Side-chain requirements for an antibody Fv against a Tsuneonella carrier domain

The site posed a mixed chemical problem: acidic side chains lay beside nonpolar ones on a surface of helices and loops. A binder had to cover the hydrophobic portion without burying carboxylates that lacked polar partners. The target was a carrier domain-containing protein from Tsuneonella, possibly represented here by a single domain. All structures and binding outcomes below were computed, and none was measured.

Target sequence: MLESVGLGGDGDEAIAIENAFARFGVDVPIEDAPKWVTVGDVWSSLCRIVPRAPDQPDAFLRFCTALACESSVDPRLVDQDSRLLV

Starting Fv sequences: VH: QVQLVESGGGVVQPGRSLRLSCASSGFNFKYGTMHWVRQPPGKGLEWVAFIRIDRNIKYYSDSVKGRFTISRDNSKNTVYLQMNSLRAEDTALYYCARLPLPLTLPGAKSYWGQGTLVTVSS VL: EIVLTQSPSSLSASVQDRVTITCRASQVISNSLAWFQQKPGKAPKLLIYAASNLQSGVPSRFRGSGSGTDFTLTISSLQPEDFATYYCQQAYDYIRTFGGGTKVDIK

Here is the predicted structure of the unmutated complex.
């Protein structure tokens, strides 16, 4: 599994996270951002807002696909312990 | 690594046009963001324009709105600043930059080019 | 437009002095303020983001504080490499504004 999604932290992470939440039809809970170090941190915030998100087909993979669009990593290699930034 | 290289600066007369380029590498361009920031010689920084590349969302400072247009070419990994109706007060070193956005994570970063000088004078 | 009023515009200080720079926003911007350092002939360098978070690789003598409208950058013990111009920048939305800058000169 990848150590990082490979986002640079210069705005690309914000775009990736906004896109990931938009795929589940919700706005980003910006107040959670200071605690977001790993993919799992962001995924937990999504699941708090959309409790049935894990029940959707390939939900975590779809989430990681949106996160990886900014960094070109293979989203199938991402897990919850993967870091957001390089 | 992220690299940003500005070009297209030069000396032009008031009322003329100039196009700046920001060639980039080291990130997924089509899902990126870019700012133009200028600095008149001996003066402070002034934000000019922003683009969110994937949605082609654009914002401009009031000082350039209506005269400048930010754009991108995904095939060249390049952002442009088209500057029309140039004025003496547009004289500045123009940077392109990647900056942290309102949604800010631990480990935020910025990346800046070297700048390209635009001089508007008679 | 969010206006940032930065003060002082310049100051002179000696090595090991404590330096304090302020930035006031024309409206509440929560903690959405960054501090940049710029040396002559170079692009700005990010020091502090989200008012108080130190950028990786920035020495711990730099400290940001404040929220809402009133923000401060403090250098606890000024070093020779810290003589530069410092800018605050609001990042409340995609539109940005910079403060007027504070030039820190050697006394």
């Amino acid at each position: 599994m990848l150590e990082s999604v490979g986002l640079g932290g210069d705005g690309d992470e914000a775009i990736a996270i906004e896109n990931a939440f938009a795929r589940f039809g919700v706005d980003v809970p910006i107040e959670d951002a200071p605690k977001w170090v790993t993919v799992g941190d962001v995924w937990s915030s999504l699941c708090r807002i959309v409790p049935r998100a894990p029940d959707q087909p390939d939900a975590f993979l779809r989430f990681c696909t949106a996160l990886a669009c900014e960094s070109s990593v293979d989203p199938r290699l991402v897990d919850q312990d993967s870091r957001l930034l390089v | 690594q992220v690299q940003l290289v500005e070009s297209g600066g030069g000396v032009v007369q008031p009322g003329r046009s100039l196009r700046l380029s920001c060639a980039s590498s080291g990130f997924n361009f089509k899902y990126g963001t870019m700012h133009w920031v200028r600095q008149p010689p001996g003066k402070g920084l002034e934000w000019v324009a922003f683009i969110r590349i994937d949605r082609n969302i654009k914002y401009y400072s009031d000082s350039v709105k209506g005269r400048f247009t930010i754009s991108r070419d995904n095939s060249k990994n390049t952002v442009y600043l088209q500057m029309n109706s140039l004025r003496a007060e547009d004289t500045a070193l123009y940077y392109c930059a990647r900056l942290p956005l309102p949604l800010t994570l631990p480990g935020a970063k910025s990346y800046w080019g070297q700048g390209t000088l635009v001089t508007v004078s008679s | 437009e969010i206006v940032l009023t930065q003060s002082p515009s310049s100051l002179s200080a000696s090595v090991q002095d404590r330096v304090t720079i302020t930035c006031r926003a024309s409206q509440v911007i929560s903690n959405s303020l960054a501090w940049f350092q710029q040396k002559p002939g170079k692009a700005p360098k990010l020091l502090i983001y989200a008012a108080s978070n130190l950028q990786s690789g920035v020495p711990s003598r730099f400290r940001g504080s404040g929220s809402g409208t009133d923000f401060t950058l403090t250098i606890s013990s000024l070093q020779p490499e810290d003589f530069a111009t410092y800018y605050c920048q609001q990042a409340y939305d995609y539109i940005r504004t910079f403060g007027g800058g504070t030039k820190v000169d050697i006394k």

Numbering ran sequentially along each chain rather than following an antibody convention, and binder residues are labelled heavy or light. In the starting model, heavy CDR-H3 covered a hydrophobic patch that included target Ile17, Val28 and Trp36, while heavy Arg52 and Arg98 paired with target Glu18 and Asp10, respectively. Each variant was made from the current lead, initially the starting Fv, and compared with it.

1. When heavy p.Leu105Trp was introduced, predicted binding weakened greatly. The leucine, in CDR-H3, had rested against target Glu13, Ile17, Trp36, Leu84 and Leu85. The variant could not be placed reliably on the target, suggesting that the indole was too large for this recess.

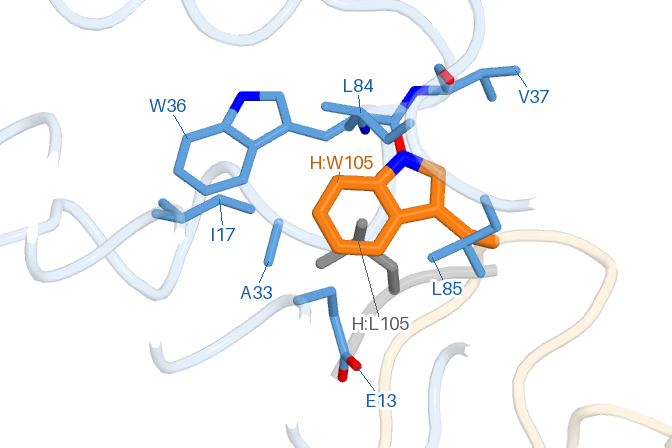
Heavy p.Leu105Trp overlaid on the earlier pose near target Ile17, Trp36 and Leu85, with the old side chain gray, the new one orange and target residues blue. Dashes in these pictures mark polar contacts in a single prediction; only those that persist from model to model count as bonds in the text.

2. Heavy p.Leu105Phe probably left the binder holding the target far less tightly, according to the model. Again, no dependable binding geometry emerged. Phenylalanine retained hydrophobic character, so its flat, rigid ring may have been a poor match for the space leucine had occupied.

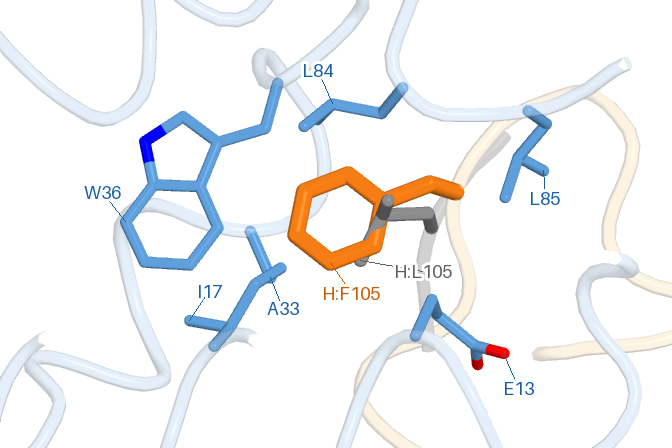
Heavy p.Leu105Phe overlaid on the earlier pose near target Ile17, Trp36 and Leu84.

3. The heavy p.Leu105Ile variant was expected to bind much more tightly than the current lead. Isoleucine kept the contacts with target Glu13, Trp36, Leu84 and Leu85 and exchanged Ile17 for Ala33, while heavy Pro106 reached target Val37. Moving the branch closer to the backbone, at unchanged volume, plausibly seated the loop better. The mutation was carried forward.

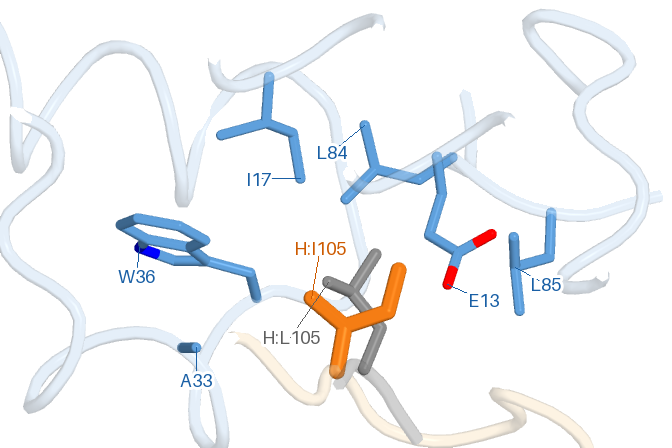
Heavy p.Leu105Ile with target Glu13, Ala33, Trp36, Leu84 and Leu85.

4. Predicted binding under heavy p.Tyr31Lys was essentially preserved. The CDR-H1 tyrosine had touched target Asp12, Ile15 and Glu70, hydrogen-bonding to the last. Lysine converted that bond to a salt bridge but lost target Ile15, and heavy Pro106 lost target Trp36. Charge pairing may simply have offset the reduced packing. The lead was unchanged.

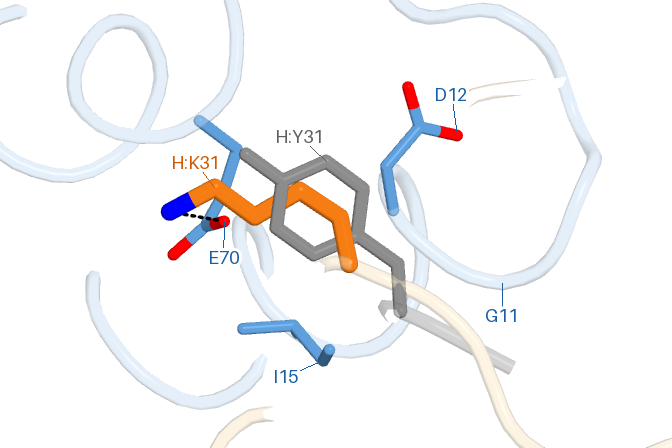
Heavy p.Tyr31Lys with target Asp12, Ile15 and Glu70.

5. Against the target, the heavy p.Pro106Ile variant was predicted to perform far worse than the current lead. This CDR-H3 proline had lain against target Pro34, Trp36 and Val37, whereas the variant had no credible bound arrangement. The ring probably supplied a backbone constraint that isoleucine could not.

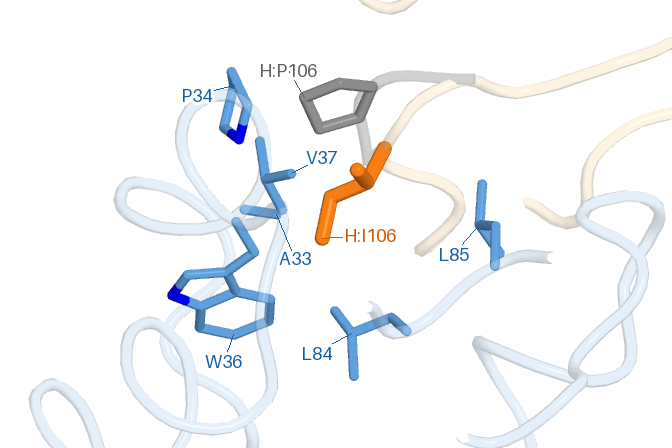
Heavy p.Pro106Ile near target Pro34, Trp36 and Val37.

6. With heavy p.Pro106Val, modelled binding weakened. Valine contacted target Lys35, Trp36 and Val37 and formed a main-chain hydrogen bond with Trp36. However, target Pro34 was released, and heavy Ile105 lost target Ala33. The new bond apparently did not compensate for the missing proline ring.

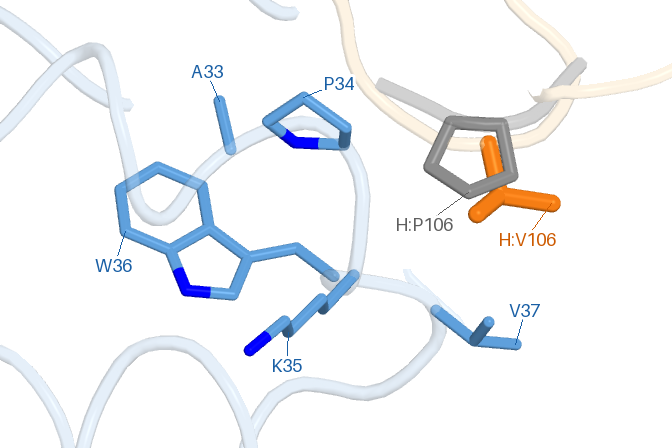
Heavy p.Pro106Val with target Pro34, Lys35, Trp36 and Val37.

7. Heavy p.Tyr111Trp was predicted to leave the Fv binding less tightly. The tyrosine, at the base of CDR-H3, had only grazed target Asp10, and tryptophan pressed more fully against it. Heavy Arg98 also gained a salt bridge to that aspartate, and heavy Leu101 reached target Gly11. These gains did not explain the decline.

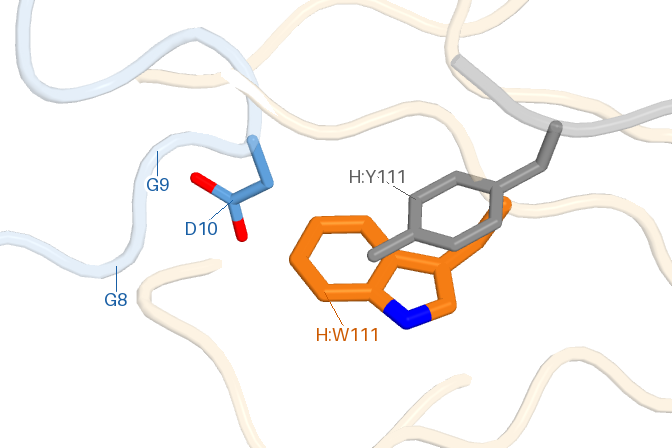
Heavy p.Tyr111Trp beside target Gly8, Gly9 and Asp10.

8. The heavy p.Gly107Ile variant was expected to bind far less tightly than the current lead. This CDR-H3 glycine had made only marginal contact with target Leu85, yet its replacement left the complex without a trustworthy model. The loop may have needed glycine's backbone freedom or its lack of a side chain.

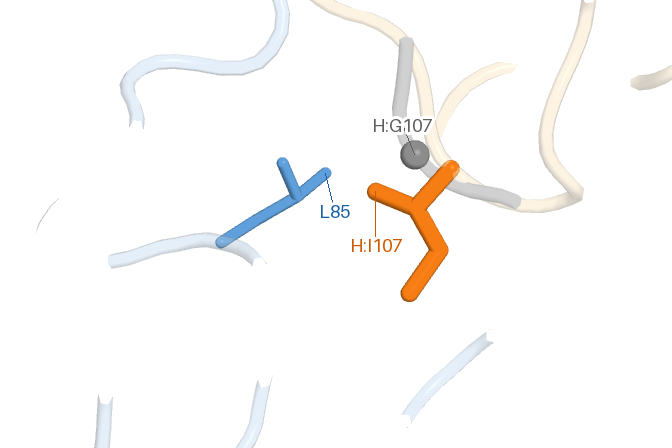
Heavy p.Gly107Ile near target Leu85.

9. Computed binding under heavy p.Pro102Gly was impaired. The CDR-H3 proline had brushed target Ile30, whereas glycine made no consistent contact. Heavy Tyr31 lost target Ile15, heavy Arg98 traded a backbone hydrogen bond to target Asp10 for a salt bridge, and heavy Asp54 approached the like-charged target Glu70. Added flexibility may have shifted the loops in this background.

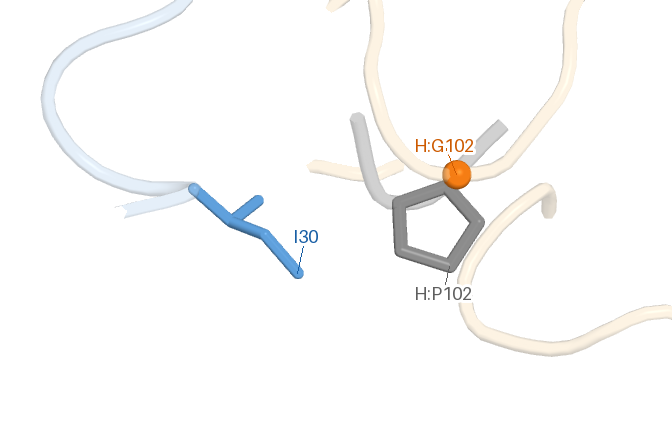
Heavy p.Pro102Gly near target Ile30.

10. The variant combining heavy p.Phe27Arg, p.Asp54Tyr and p.Tyr111Phe performed worse than the current lead in the predictions. In CDR-H1, arginine gave up the phenylalanine's packing against target Asp10, despite its complementary charge. In CDR-H2, tyrosine enlarged a faint contact with target Ile15. Heavy Phe111 remained peripheral, and heavy Lys109 gained a salt bridge to target Asp10. No single mutation could be held responsible.

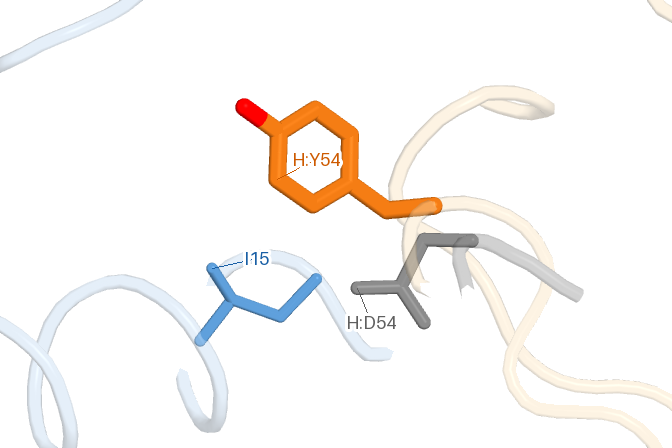
Heavy p.Asp54Tyr beside target Ile15.

11. When heavy p.Gly107Phe was introduced, predicted binding weakened greatly. The ring reached target Val37, in place of glycine's slight contact with Leu85. Despite gains elsewhere, heavy Ile105 lost target Ala33 and heavy Lys109 lost its hydrogen bond to the target Gly8 backbone. As with isoleucine, bulk here probably distorted the loop.

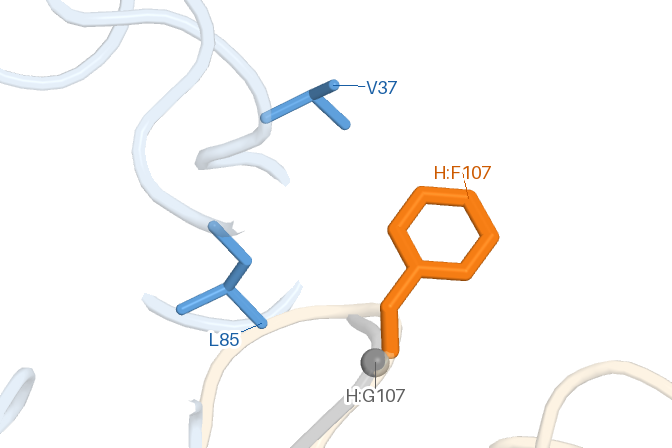
Heavy p.Gly107Phe with target Val37 and Leu85.

12. Together, heavy p.Asp54Arg, p.Pro102Arg and p.Pro106Ser left the Fv with a far weaker predicted hold on the target. The arginines replaced marginal contacts with salt bridges, heavy Arg54 to target Asp12 and heavy Arg102 to target Glu18. Serine exchanged proline's packing for hydrogen bonds to the target Trp36 backbone. The binder shifted, however, separating heavy Arg52 from target Glu18 and heavy Tyr31 from target Ile15 and Glu70. The new polar pairs apparently displaced established interactions, although individual effects were unresolved.

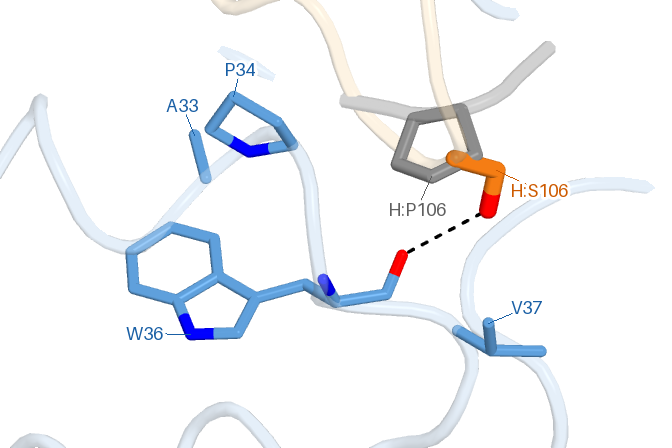
Heavy p.Pro106Ser near target Pro34, Trp36 and Val37.

13. The variant carrying heavy p.Ile105Leu, heavy p.Tyr111Asn and light p.Asn31His was expected to bind less tightly than the current lead. Leucine regained target Ile17 but lost Ala33 and Trp36, and heavy Asn111 withdrew from target Asp10. The CDR-L1 residue stayed peripheral, skimming target Glu31 instead of Pro34. Heavy Arg98 and Lys109 also lost backbone hydrogen bonds. The reversion probably contributed, given variant 3, but was not isolated here.

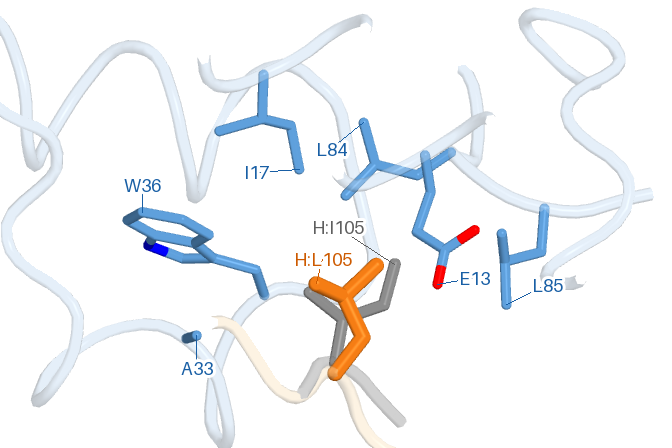
Heavy p.Ile105Leu with target Ile17, Ala33, Trp36 and Leu85.

14. Predicted binding under heavy p.Ala108Ser was improved. The CDR-H3 alanine had sat loosely beside target Gly9, Glu13 and Leu85, and serine added a hydrogen bond to Glu13. Heavy Asp54 gained target Ile15, while heavy Leu103 and Pro106 lost target Ala33 and Trp36, respectively. A hydroxyl plausibly satisfied the carboxylate with little added bulk. This variant became the current lead.

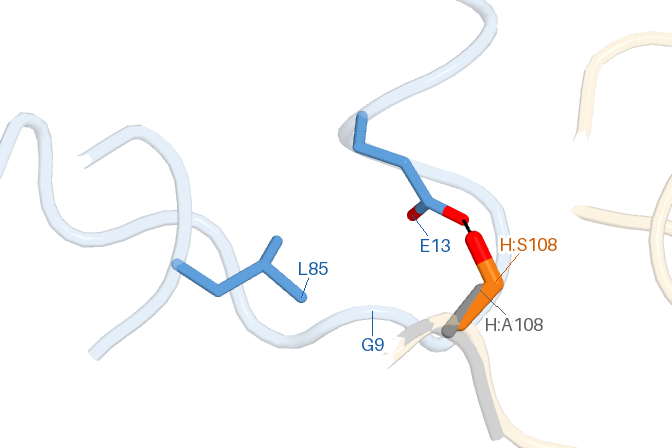
Heavy p.Ala108Ser with target Gly9, Glu13 and Leu85.

15. In the modelling, the heavy p.Pro102Met variant performed far worse than the current lead. Methionine did not maintain even proline's slight contact with target Ile30. The salt bridge from heavy Arg55 to target Glu18 disappeared, as did the bond from heavy Lys109 to target Gly8. This position seemed to influence loop shape more than direct packing.

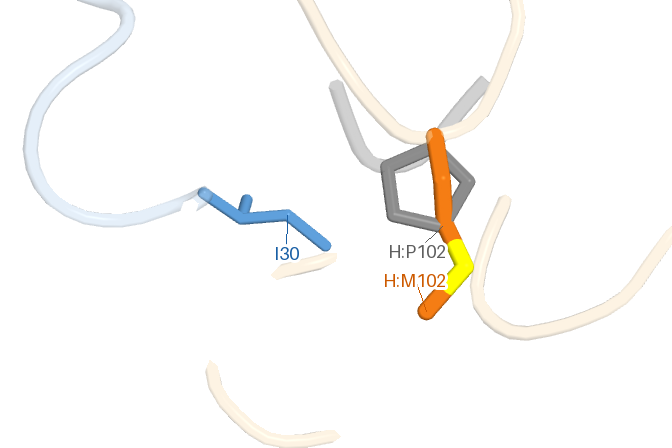
Heavy p.Pro102Met near target Ile30.

16. When heavy p.Tyr31Lys, p.Pro102Gly and p.Leu103Phe were introduced together, predicted binding improved. Phenylalanine kept the CDR-H3 leucine's contacts with target Ala14, Ile17 and Val28 and extended to Ile30, Ala33 and Trp36. Lysine formed a salt bridge with target Glu70 and a main-chain hydrogen bond with Asp12, while glycine remained marginal to target Ile30. Heavy Ile105 regained target Ile17 and light Ser30 hydrogen-bonded to target Glu31, although heavy Arg55 lost target Glu18. The lysine and glycine had not helped singly in an earlier lead, making fuller aromatic coverage an attractive explanation, but phenylalanine was never tested alone. All three mutations were carried forward.

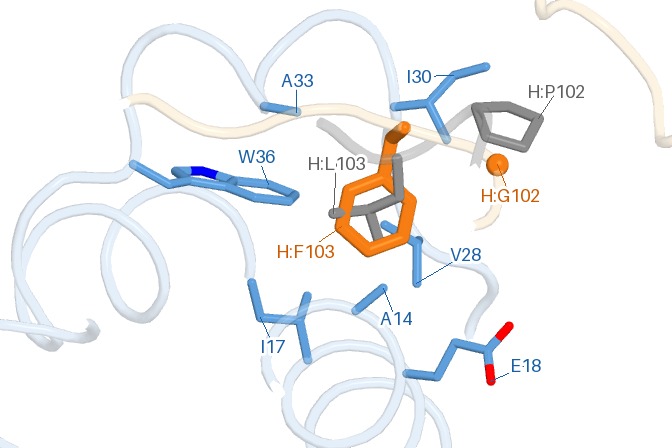
Heavy p.Leu103Phe and p.Pro102Gly with target Ala14, Ile17, Val28, Ile30 and Trp36.

17. Heavy p.Arg52His probably left the Fv binding far less tightly, by prediction. The CDR-H2 arginine had formed a salt bridge with target Glu18, whereas histidine only lay against target Ile15. Heavy Lys31 also lost target Asp12, and light Ser30 its bond to target Glu31. Being shorter and mostly neutral, histidine presumably could not replace the charged anchor.

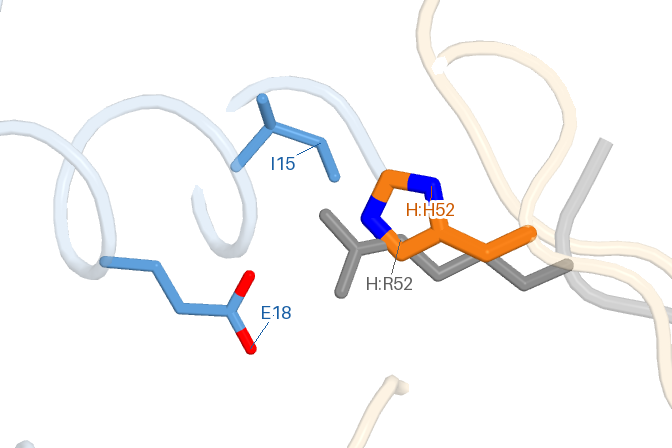
Heavy p.Arg52His with target Ile15 and Glu18.

18. The heavy p.Thr104Pro variant was expected to bind much less tightly than the current lead. The CDR-H3 threonine had only skirted target Ala33 and Pro34, and proline remained marginal to Ala33. Heavy Phe27 lost target Asp10 and heavy Lys31 lost target Asp12, despite new polar contacts at target Cys69 and Glu70. Proline may have restricted the backbone between the two neighbouring hydrophobic anchors, moving the wider interface.

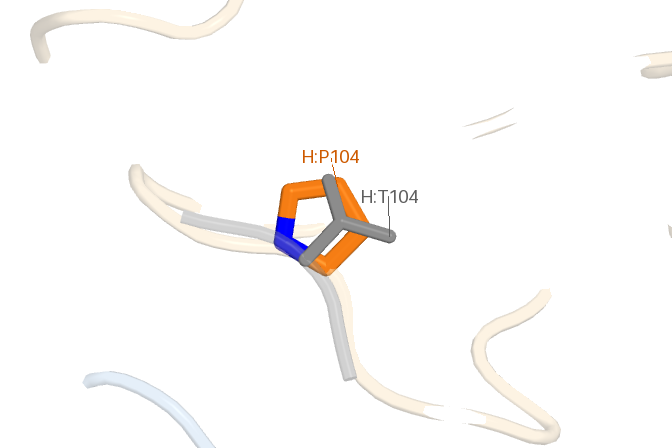
Close-up of heavy p.Thr104Pro, with no target residue near enough to be drawn.

The best design was variant 16, which carried heavy p.Tyr31Lys, p.Pro102Gly, p.Leu103Phe, p.Leu105Ile and p.Ala108Ser. It had a confidently modelled interface and was predicted to bind far better than the starting Fv.

Final Fv sequences: VH: QVQLVESGGGVVQPGRSLRLSCASSGFNFKKGTMHWVRQPPGKGLEWVAFIRIDRNIKYYSDSVKGRFTISRDNSKNTVYLQMNSLRAEDTALYYCARLPLGFTIPGSKSYWGQGTLVTVSS VL: EIVLTQSPSSLSASVQDRVTITCRASQVISNSLAWFQQKPGKAPKLLIYAASNLQSGVPSRFRGSGSGTDFTLTISSLQPEDFATYYCQQAYDYIRTFGGGTKVDIK

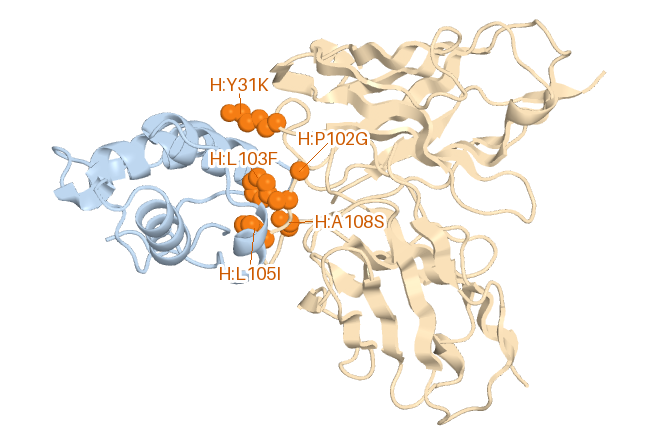
The whole final complex, with the target pale blue, the binder pale orange and side chains differing from the start shown as orange spheres.

Overall, the predictions favored a closely fitted hydrophobic CDR-H3 bordered by polar partners for the target's acids. Heavy position 105 preferred isoleucine, over leucine or aromatic rings, against target Trp36, Leu84 and Leu85. Heavy position 103 accommodated phenylalanine across target Ala14, Ile17, Val28 and Ile30, with support only from a combined variant. At the border, the models favored heavy Ser108 for target Glu13 and heavy Arg52 for target Glu18, while either lysine or tyrosine at heavy position 31 served target Glu70. Heavy Phe27, Arg98, Lys109 and Tyr111 held the target loop from Gly8 to Asp10, and the light chain added contacts at target Glu31 and Pro34.

The predictions argued against replacing heavy Pro106, adding bulk at heavy Gly107 or placing proline at heavy position 104. At heavy position 102, methionine was disfavored, and glycine succeeded only in combination. Extra salt bridges or packing offered no reliable predicted benefit, particularly when established contacts were lost.